User: What is the target, and where does the binder sit?

Target sequence: MLTRRALQQKNRRQEGQFDDWHNTQLEGIVMSEAVLMLDPRLDLKAAPGLGETLLAHQGKDLTLDAGHVSHIGAMGLQVLRAAARSWSEQGKRLSMINVSDDCADQLCLLGFSPDTVTRWEAEE

Starting binder: SSRKEYLKEIKKQLIIELEKVLSDPDFIIKHPAFEFYMLIEDNEEEAYEIEIEALKNLLKALKEN

In silico complex, binder last:
Amino acid sequence: MLTRRALQQKNRRQEGQFDDWHNTQLEGIVMSEAVLMLDPRLDLKAAPGLGETLLAHQGKDLTLDAGHVSHIGAMGLQVLRAAARSWSEQGKRLSMINVSDDCADQLCLLGFSPDTVTRWEAEE
Amino acid sequence: SSRKEYLKEIKKQLIIELEKVLSDPDFIIKHPAFEFYMLIEDNEEEAYEIEIEALKNLLKALKEN
């Protein structure tokens, strides 16, 4: 009689078929990608708010959306650089997307690019 | 031409900003970057020196580029 083997096959079928739609809706917004929209001006006035928001996301992978950024000040950049080091020390990814050509030129004045501004290279 | 003049003016304003910040020790420790460096170093003197060095490097990049 194959009763025990049949029960094991039935249990395997059930373990692969549960409703996951609720988790997908909630976790797709939060867990799959955290995205922070940056303010239009990343300057001295904006730096405190930027720093507070970044600290609240610490310990998680984070994508910064620069699509609205029109100006990058040195003090706003300094917050980003300090955060980049913090994310790197924790082994978490910090990245920036939607950087305009104008914004990239401003980063270049400060010695960075869209690729490098949120990346902290290995210390020597 | 007008693009070059725009970037030149941005650079000038960034240099003024950085020189002002570097002249004010109280501003440096109140800046949000200091809090991040404190999390890493857990030492006020080292966090301050790292922030100062980072700001000086930005200023050097602006003056060389």

Expert: The target is a STAS domain-containing protein from Rhodobacterales. The 65-residue minibinder covers a mostly helical site, where the target's nonpolar Leu55, Ala74, Ala82, Leu109 and Leu110 lie among its polar Gln78, Arg85 and Asp105. All structures and changes in binding here are computed, not measured.

User: Predict the effect of the binder substitution Glu51Tyr on complex formation.

Expert: Complex formation is predicted to be disfavoured. Glu51, in binder helix 4, only grazes target Gln78, and tyrosine merely brushes target Met75 and Gln78. The ring seems to add little, while the binder's His31, Pro32 and Glu35 lose packing. The starting design remains the current lead.

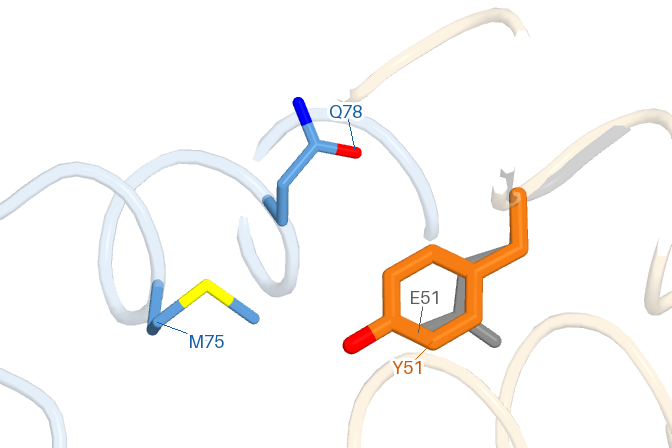
Glu51Tyr beside target Met75 and Gln78, with the old side chain gray, the new one orange and target residues blue. The close-ups each come from a single predicted structure, whose polar contacts are dashed; a bond that most other predictions lack is treated as absent in the text.

User: Is Leu39Ser likely to hurt the interaction?

Expert: No, the predicted interaction stays about the same. In binder helix 3, leucine's faint contact with target Leu55 and Gln58 gives way to a hydrogen bond with that glutamine. This looks like an even trade, and leucine stays.

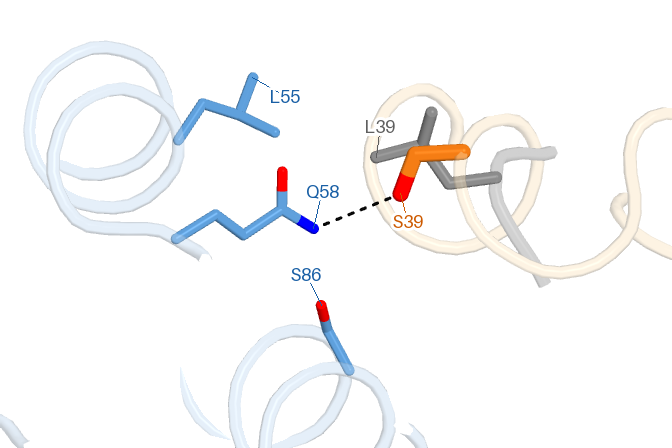
Leu39Ser with target Leu55, Gln58 and Ser86.

User: Does Leu18Tyr/His31Ser compromise binding relative to the current lead?

Expert: No, it is a predicted improvement, and both substitutions are carried forward. Leu18, in binder helix 1, rests against target Ala74. Tyrosine keeps that contact, hydrogen-bonds to the alanine's backbone and reaches target Leu110. In a binder loop, Ser31 gives up histidine's packing against target Met75 and Gln78 and its bond to the methionine's backbone.

Elsewhere, binder Leu58 and Ala61 gain contact with target Leu110, while Glu41 loses its salt bridge to target Arg85. Tyrosine's combination of ring and hydroxyl may suit this spot, but neither substitution can be credited alone.

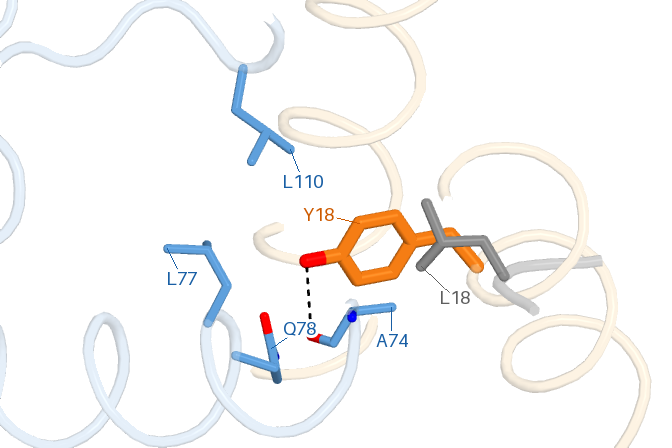
Leu18Tyr with target Ala74, Leu77, Gln78 and Leu110.

User: Does Leu58Arg give better affinity than the current lead has?

Expert: No, predicted affinity is about equal, so it is not kept. Leu58, in binder helix 4, lies against target Leu77, Leu110 and Phe112. Arginine still packs against target Leu77 and Phe112 and hydrogen-bonds to the backbone of target Leu110. Its long hydrocarbon stem probably stands in for leucine.

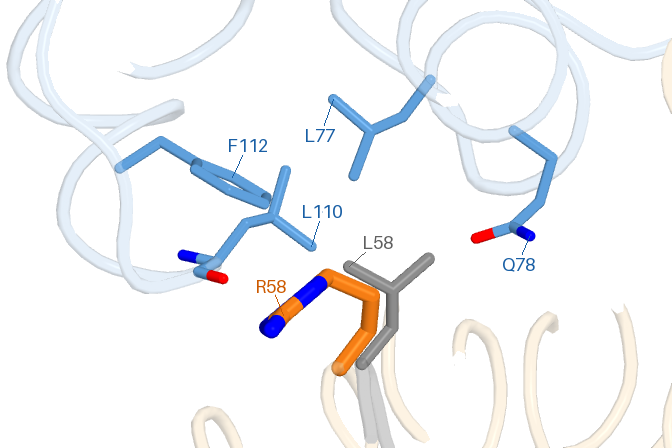
Leu58Arg with target Leu77, Gln78, Leu110 and Phe112.

User: Suppose Ala54Ser were present. Would this become a poorer binder?

Expert: No, it is predicted to be a better one, and Ser54 joins the current lead. Alanine, in binder helix 4, has no lasting target contact, whereas serine hydrogen-bonds to target Gln78. Binder Tyr18 also moves its hydrogen bond from target Ala74 to that glutamine. Giving the amide two hydroxyl partners plausibly outweighs the packing that binder Leu58 loses.

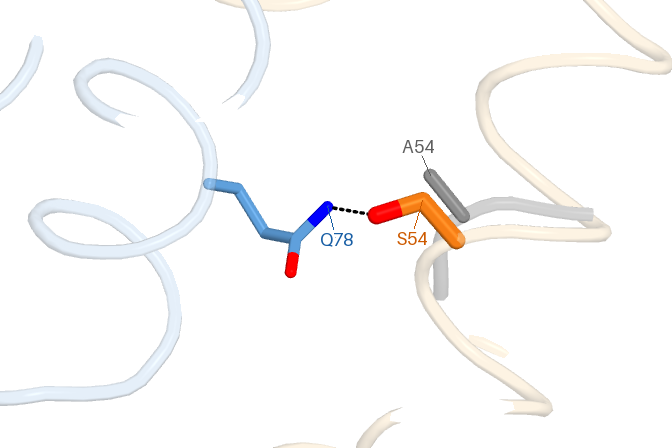
Ala54Ser with target Gln78.

User: Predict the effect of Glu35Ile on complex formation.

Expert: It is predicted to leave complex formation essentially unaffected. Both side chains only skim target Leu55 from binder helix 3, so a more hydrophobic residue apparently finds little to bury. Glutamate stays.

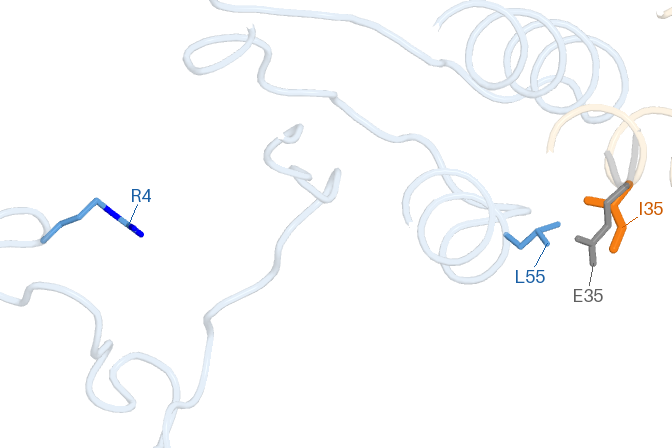
Glu35Ile with target Arg4 and Leu55.

User: Is Phe36Tyr likely to hurt the interaction?

Expert: No, it is predicted to help, and it is carried forward. Phe36, in binder helix 3, nestles among target Gly51, Leu54, Leu55, Ala82, Ala83, Ser86 and Trp87. Tyrosine keeps all but the last two and adds a hydrogen bond to target Gln58. This mostly nonpolar pocket with a polar edge seems to suit a ring tipped with a hydroxyl. A new salt bridge between binder Glu46 and target Arg85 may also contribute.

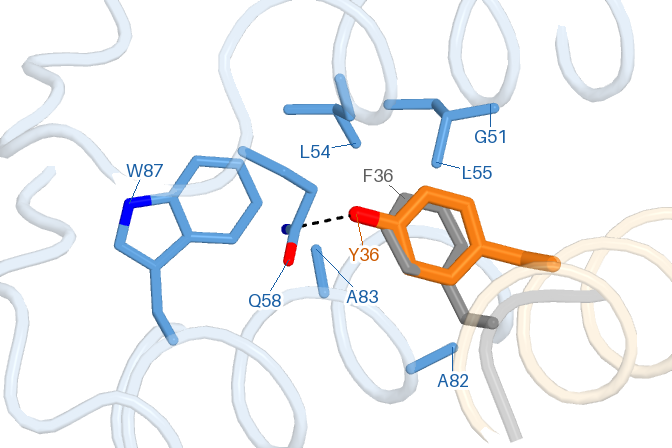
Phe36Tyr with target Gly51, Leu54, Leu55, Gln58, Ala82, Ala83 and Trp87.

User: Does Leu58Met compromise binding relative to the current lead?

Expert: No, its predicted binding roughly matches, and leucine stays. Binder Leu58 now packs only against target Phe112, and methionine adds target Leu77. As with arginine, another long side chain seems acceptable without offering an advantage.

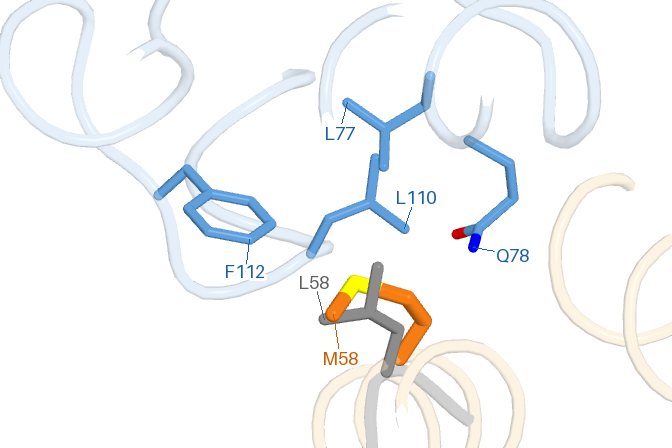
Leu58Met with target Leu77, Gln78, Leu110 and Phe112.

User: Does Leu62Ile give better affinity?

Expert: No, modelled affinity is about equal, and the current lead stands. Leu62, in binder helix 4, contacts target Leu109 and Leu110, while isoleucine holds only the latter. Binder Leu14 picks up target Leu109, and Glu46 loses its salt bridge.

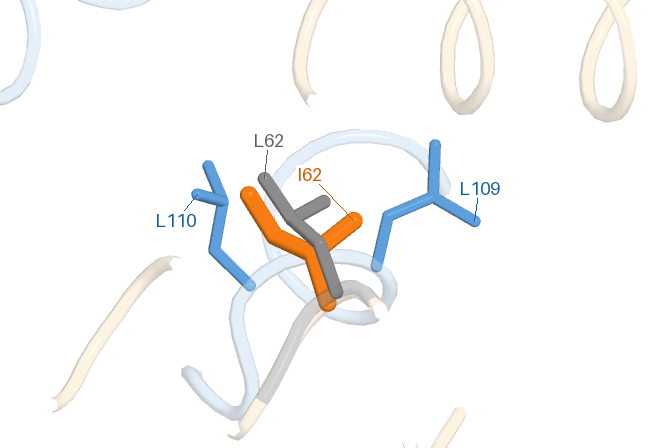
Leu62Ile with target Leu109 and Leu110.

User: Suppose Tyr37Gln were present. Would the binder be poorer?

Expert: Yes, it is predicted to be poorer, so tyrosine stays. Tyr37, in binder helix 3, lies against target Ala82 and Arg85, which glutamine hardly reaches. The salt bridge from binder Glu46 to that arginine also disappears. The broad ring probably supplies packing that an amide cannot.

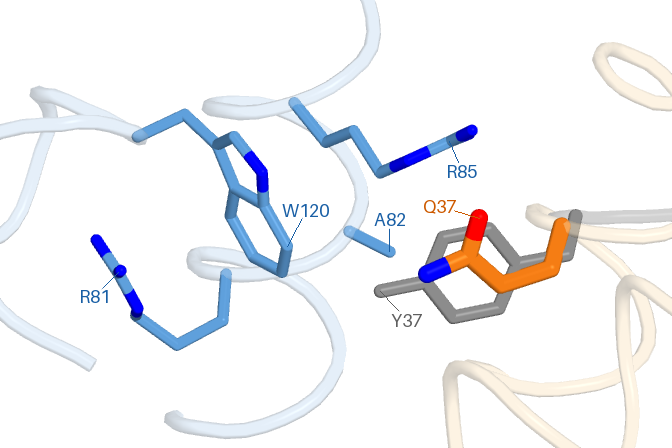
Tyr37Gln with target Arg81, Ala82, Arg85 and Trp120.

User: Predict the effect of the binder's Leu55Thr on complex formation.

Expert: Complex formation is predicted to be strongly disfavoured, and the substitution is dropped. This leucine in binder helix 4 packs against target Gln78. Threonine hydrogen-bonds to it instead, but binder Tyr6 and Glu17 lose their bonds to target Asp102 and Ala74, respectively. Leucine's nonpolar bulk may help seat the binder in a way that a new hydrogen bond cannot replace.

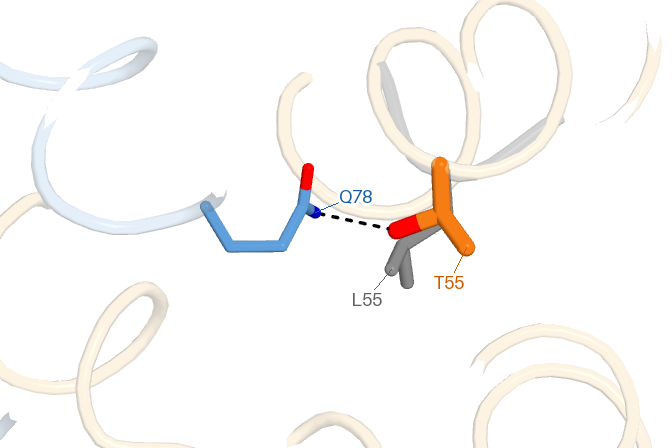
Leu55Thr with target Gln78, the old binder laid onto the new pose.

User: Is Pro32Met likely to hurt the interaction?

Expert: Yes, it is predicted to hurt badly, so proline stays. Pro32, in binder helix 3, fits against target Ala47 and Pro48. Methionine leaves the alanine and extends to target Gly51 and Glu52, while binder Tyr6, Leu14 and Tyr18 lose contacts. Replacing a compact, rigid ring with a flexible chain appears to shift the whole binder.

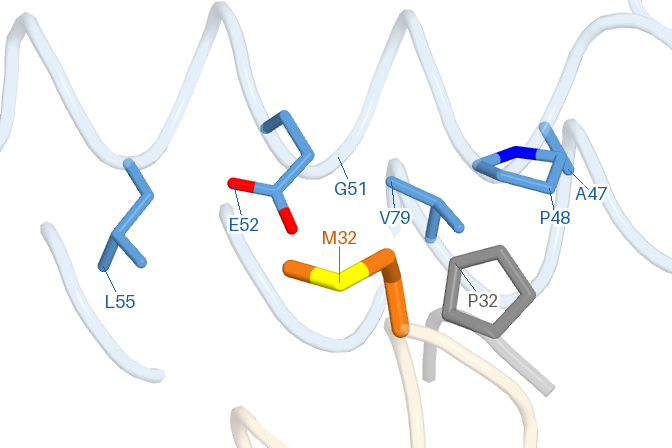
Pro32Met with target Ala47, Pro48, Gly51 and Glu52, the old binder laid onto the new pose.

User: Does Tyr37Arg/Leu39Lys compromise binding?

Expert: No, it is predicted to roughly match the current lead, and neither substitution is kept. Binder Arg37 retains packing against target Ala82 but brings a like charge near target Arg85. Binder Lys39 contacts target Leu55 as leucine does. Their long stems may preserve enough packing, though this round cannot separate their effects.

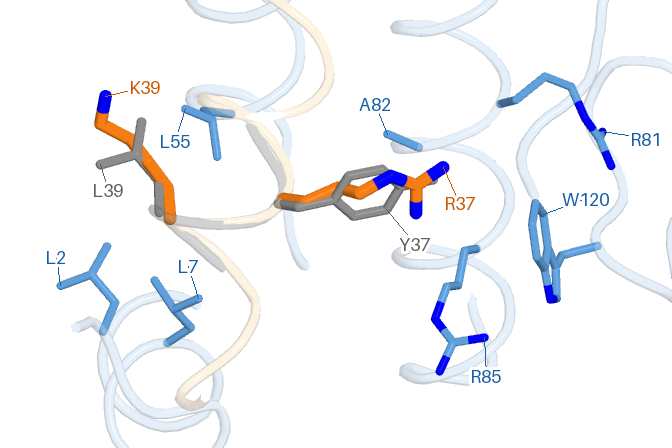
Tyr37Arg/Leu39Lys with target Leu55, Arg81, Ala82, Arg85 and Trp120.

User: Does Lys11Ile/Leu62Tyr give better affinity?

Expert: No, predicted affinity is far poorer, and both are discarded. In the current lead, Lys11 in helix 1 leans on target Leu109, and binder Leu62 on target Leu109 and Leu110. The variant cannot be placed reliably on the target, so its contacts are unknown. Tyrosine might crowd this patch, but either substitution could be responsible.

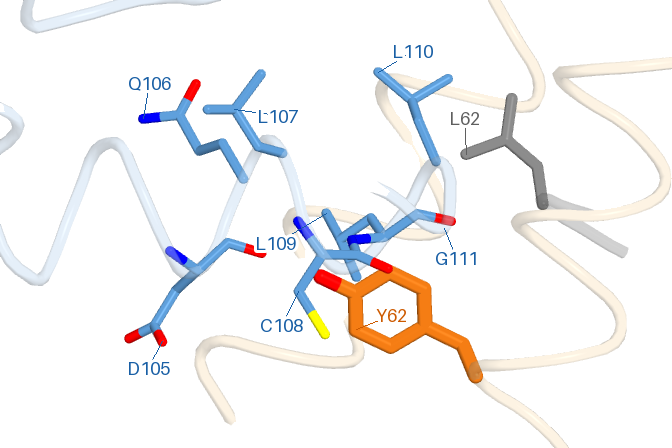
Leu62Tyr with target residues Asp105 through Gly111, the variant laid onto the earlier design's pose.

User: Suppose Ile40Val were present. Would the binder be poorer?

Expert: No, it is predicted to be about as good as before. Ile40, in binder helix 3, packs against target Leu55 and Gln58, which the shorter valine only brushes. That packing seems to matter little, and the current lead is unchanged.

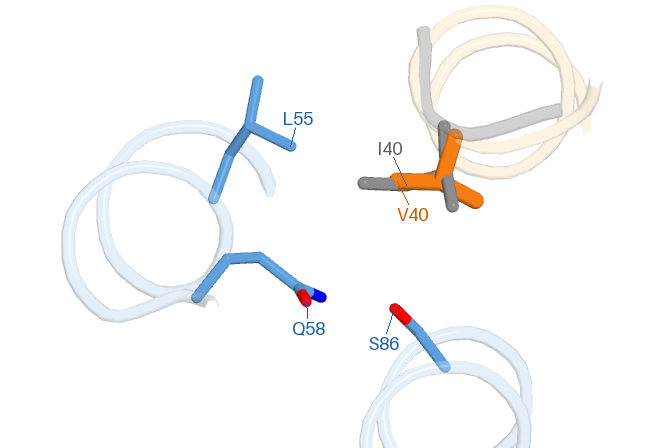
Ile40Val with target Leu55, Gln58 and Ser86.

User: Predict the effect of Ile50Val on complex formation.

Expert: Complex formation is predicted to be about the same, and isoleucine stays. In binder helix 4, valine keeps the contact with target Arg85 but loses target Trp120, suggesting that the tryptophan contact is dispensable.

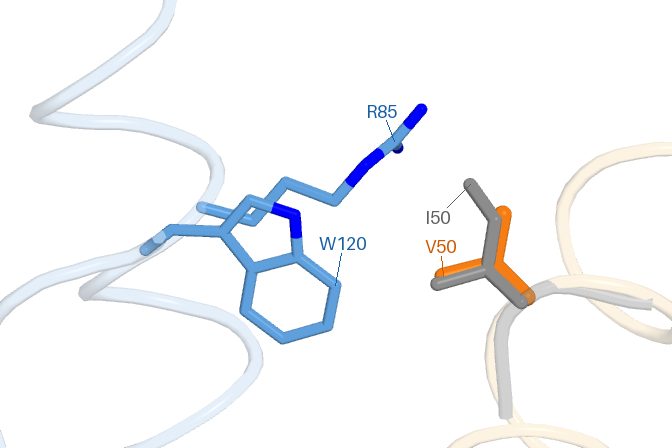
Ile50Val with target Arg85 and Trp120.

User: Is Leu62Val likely to hurt the interaction?

Expert: Yes, the predicted harm is large, so leucine stays. Valine keeps target Leu110 and loses target Leu109, while binder Tyr6 and Tyr18 lose their hydrogen bonds to target Asp102 and Gln78. Isoleucine gives up the same leucine contact harmlessly, so that loss alone is no explanation. Valine, one carbon smaller, may be too small to maintain the binder's position.

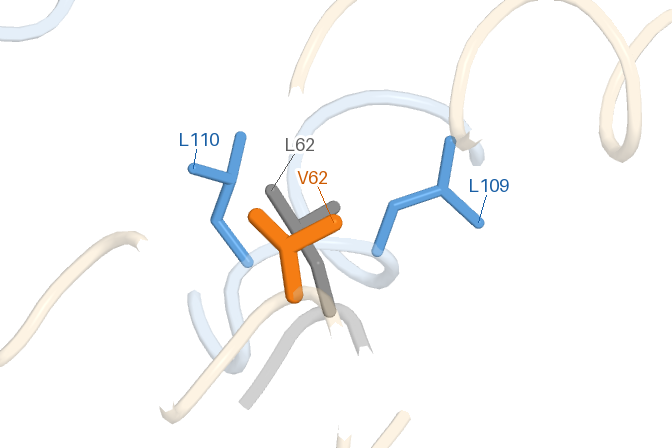
Leu62Val with target Leu109 and Leu110.

User: Does Ala33Tyr compromise binding?

Expert: Yes, it is predicted to compromise it severely, and alanine stays. Ala33, in binder helix 3, sits against target Gln78 and Val79. Tyrosine also reaches target Ala82, but binder Tyr6, Tyr36 and Ile50 each lose a contact. The ring probably wedges apart surfaces that a methyl group lets meet.

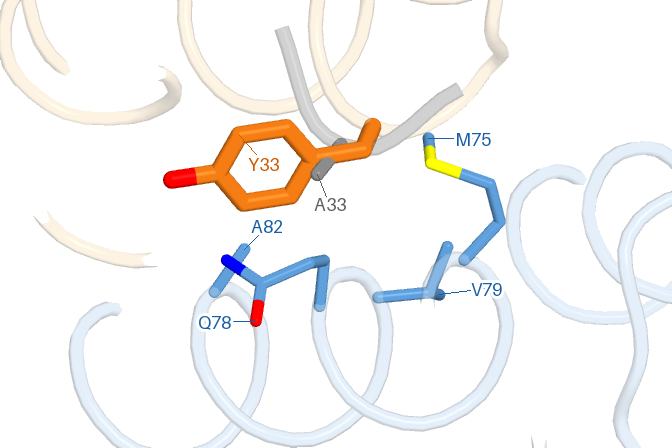
Ala33Tyr with target Met75, Gln78, Val79 and Ala82.

User: Which design is best overall?

Expert: The one carrying Leu18Tyr/His31Ser/Phe36Tyr/Ala54Ser is predicted to bind far better than the start, with a confidently modelled interface.

Its sequence is: SSRKEYLKEIKKQLIIEYEKVLSDPDFIIKSPAFEYYMLIEDNEEEAYEIEIESLKNLLKALKEN

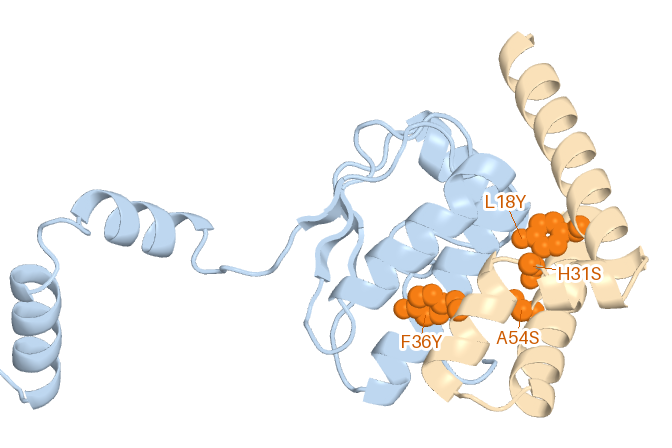
The final complex, with the target pale blue, the binder pale orange and side chains that differ from the start as orange spheres.

User: What does this target want from a binder?

Expert: The predictions favour close packing supplemented by well-placed hydroxyls. Binder Tyr36 fills a nonpolar pocket while bonding to target Gln58. Binder Ser54 and Tyr18, the latter introduced together with Ser31, both bond to target Gln78.

On the binder, they also favour compact Pro32 and Ala33, a side chain at 37 that reaches target Ala82, leucine at 55 against target Gln78, and leucine or isoleucine at 62 against target Leu110. Binder positions 35, 39, 40, 50 and 58 tolerate the replacements tried, without predicted gain.

They argue against bulk at binder positions 32 and 33, tyrosine at 51, glutamine at 37, valine at 62, the pair Lys11Ile/Leu62Tyr, and trading leucine's packing at 55 for threonine's hydrogen bond.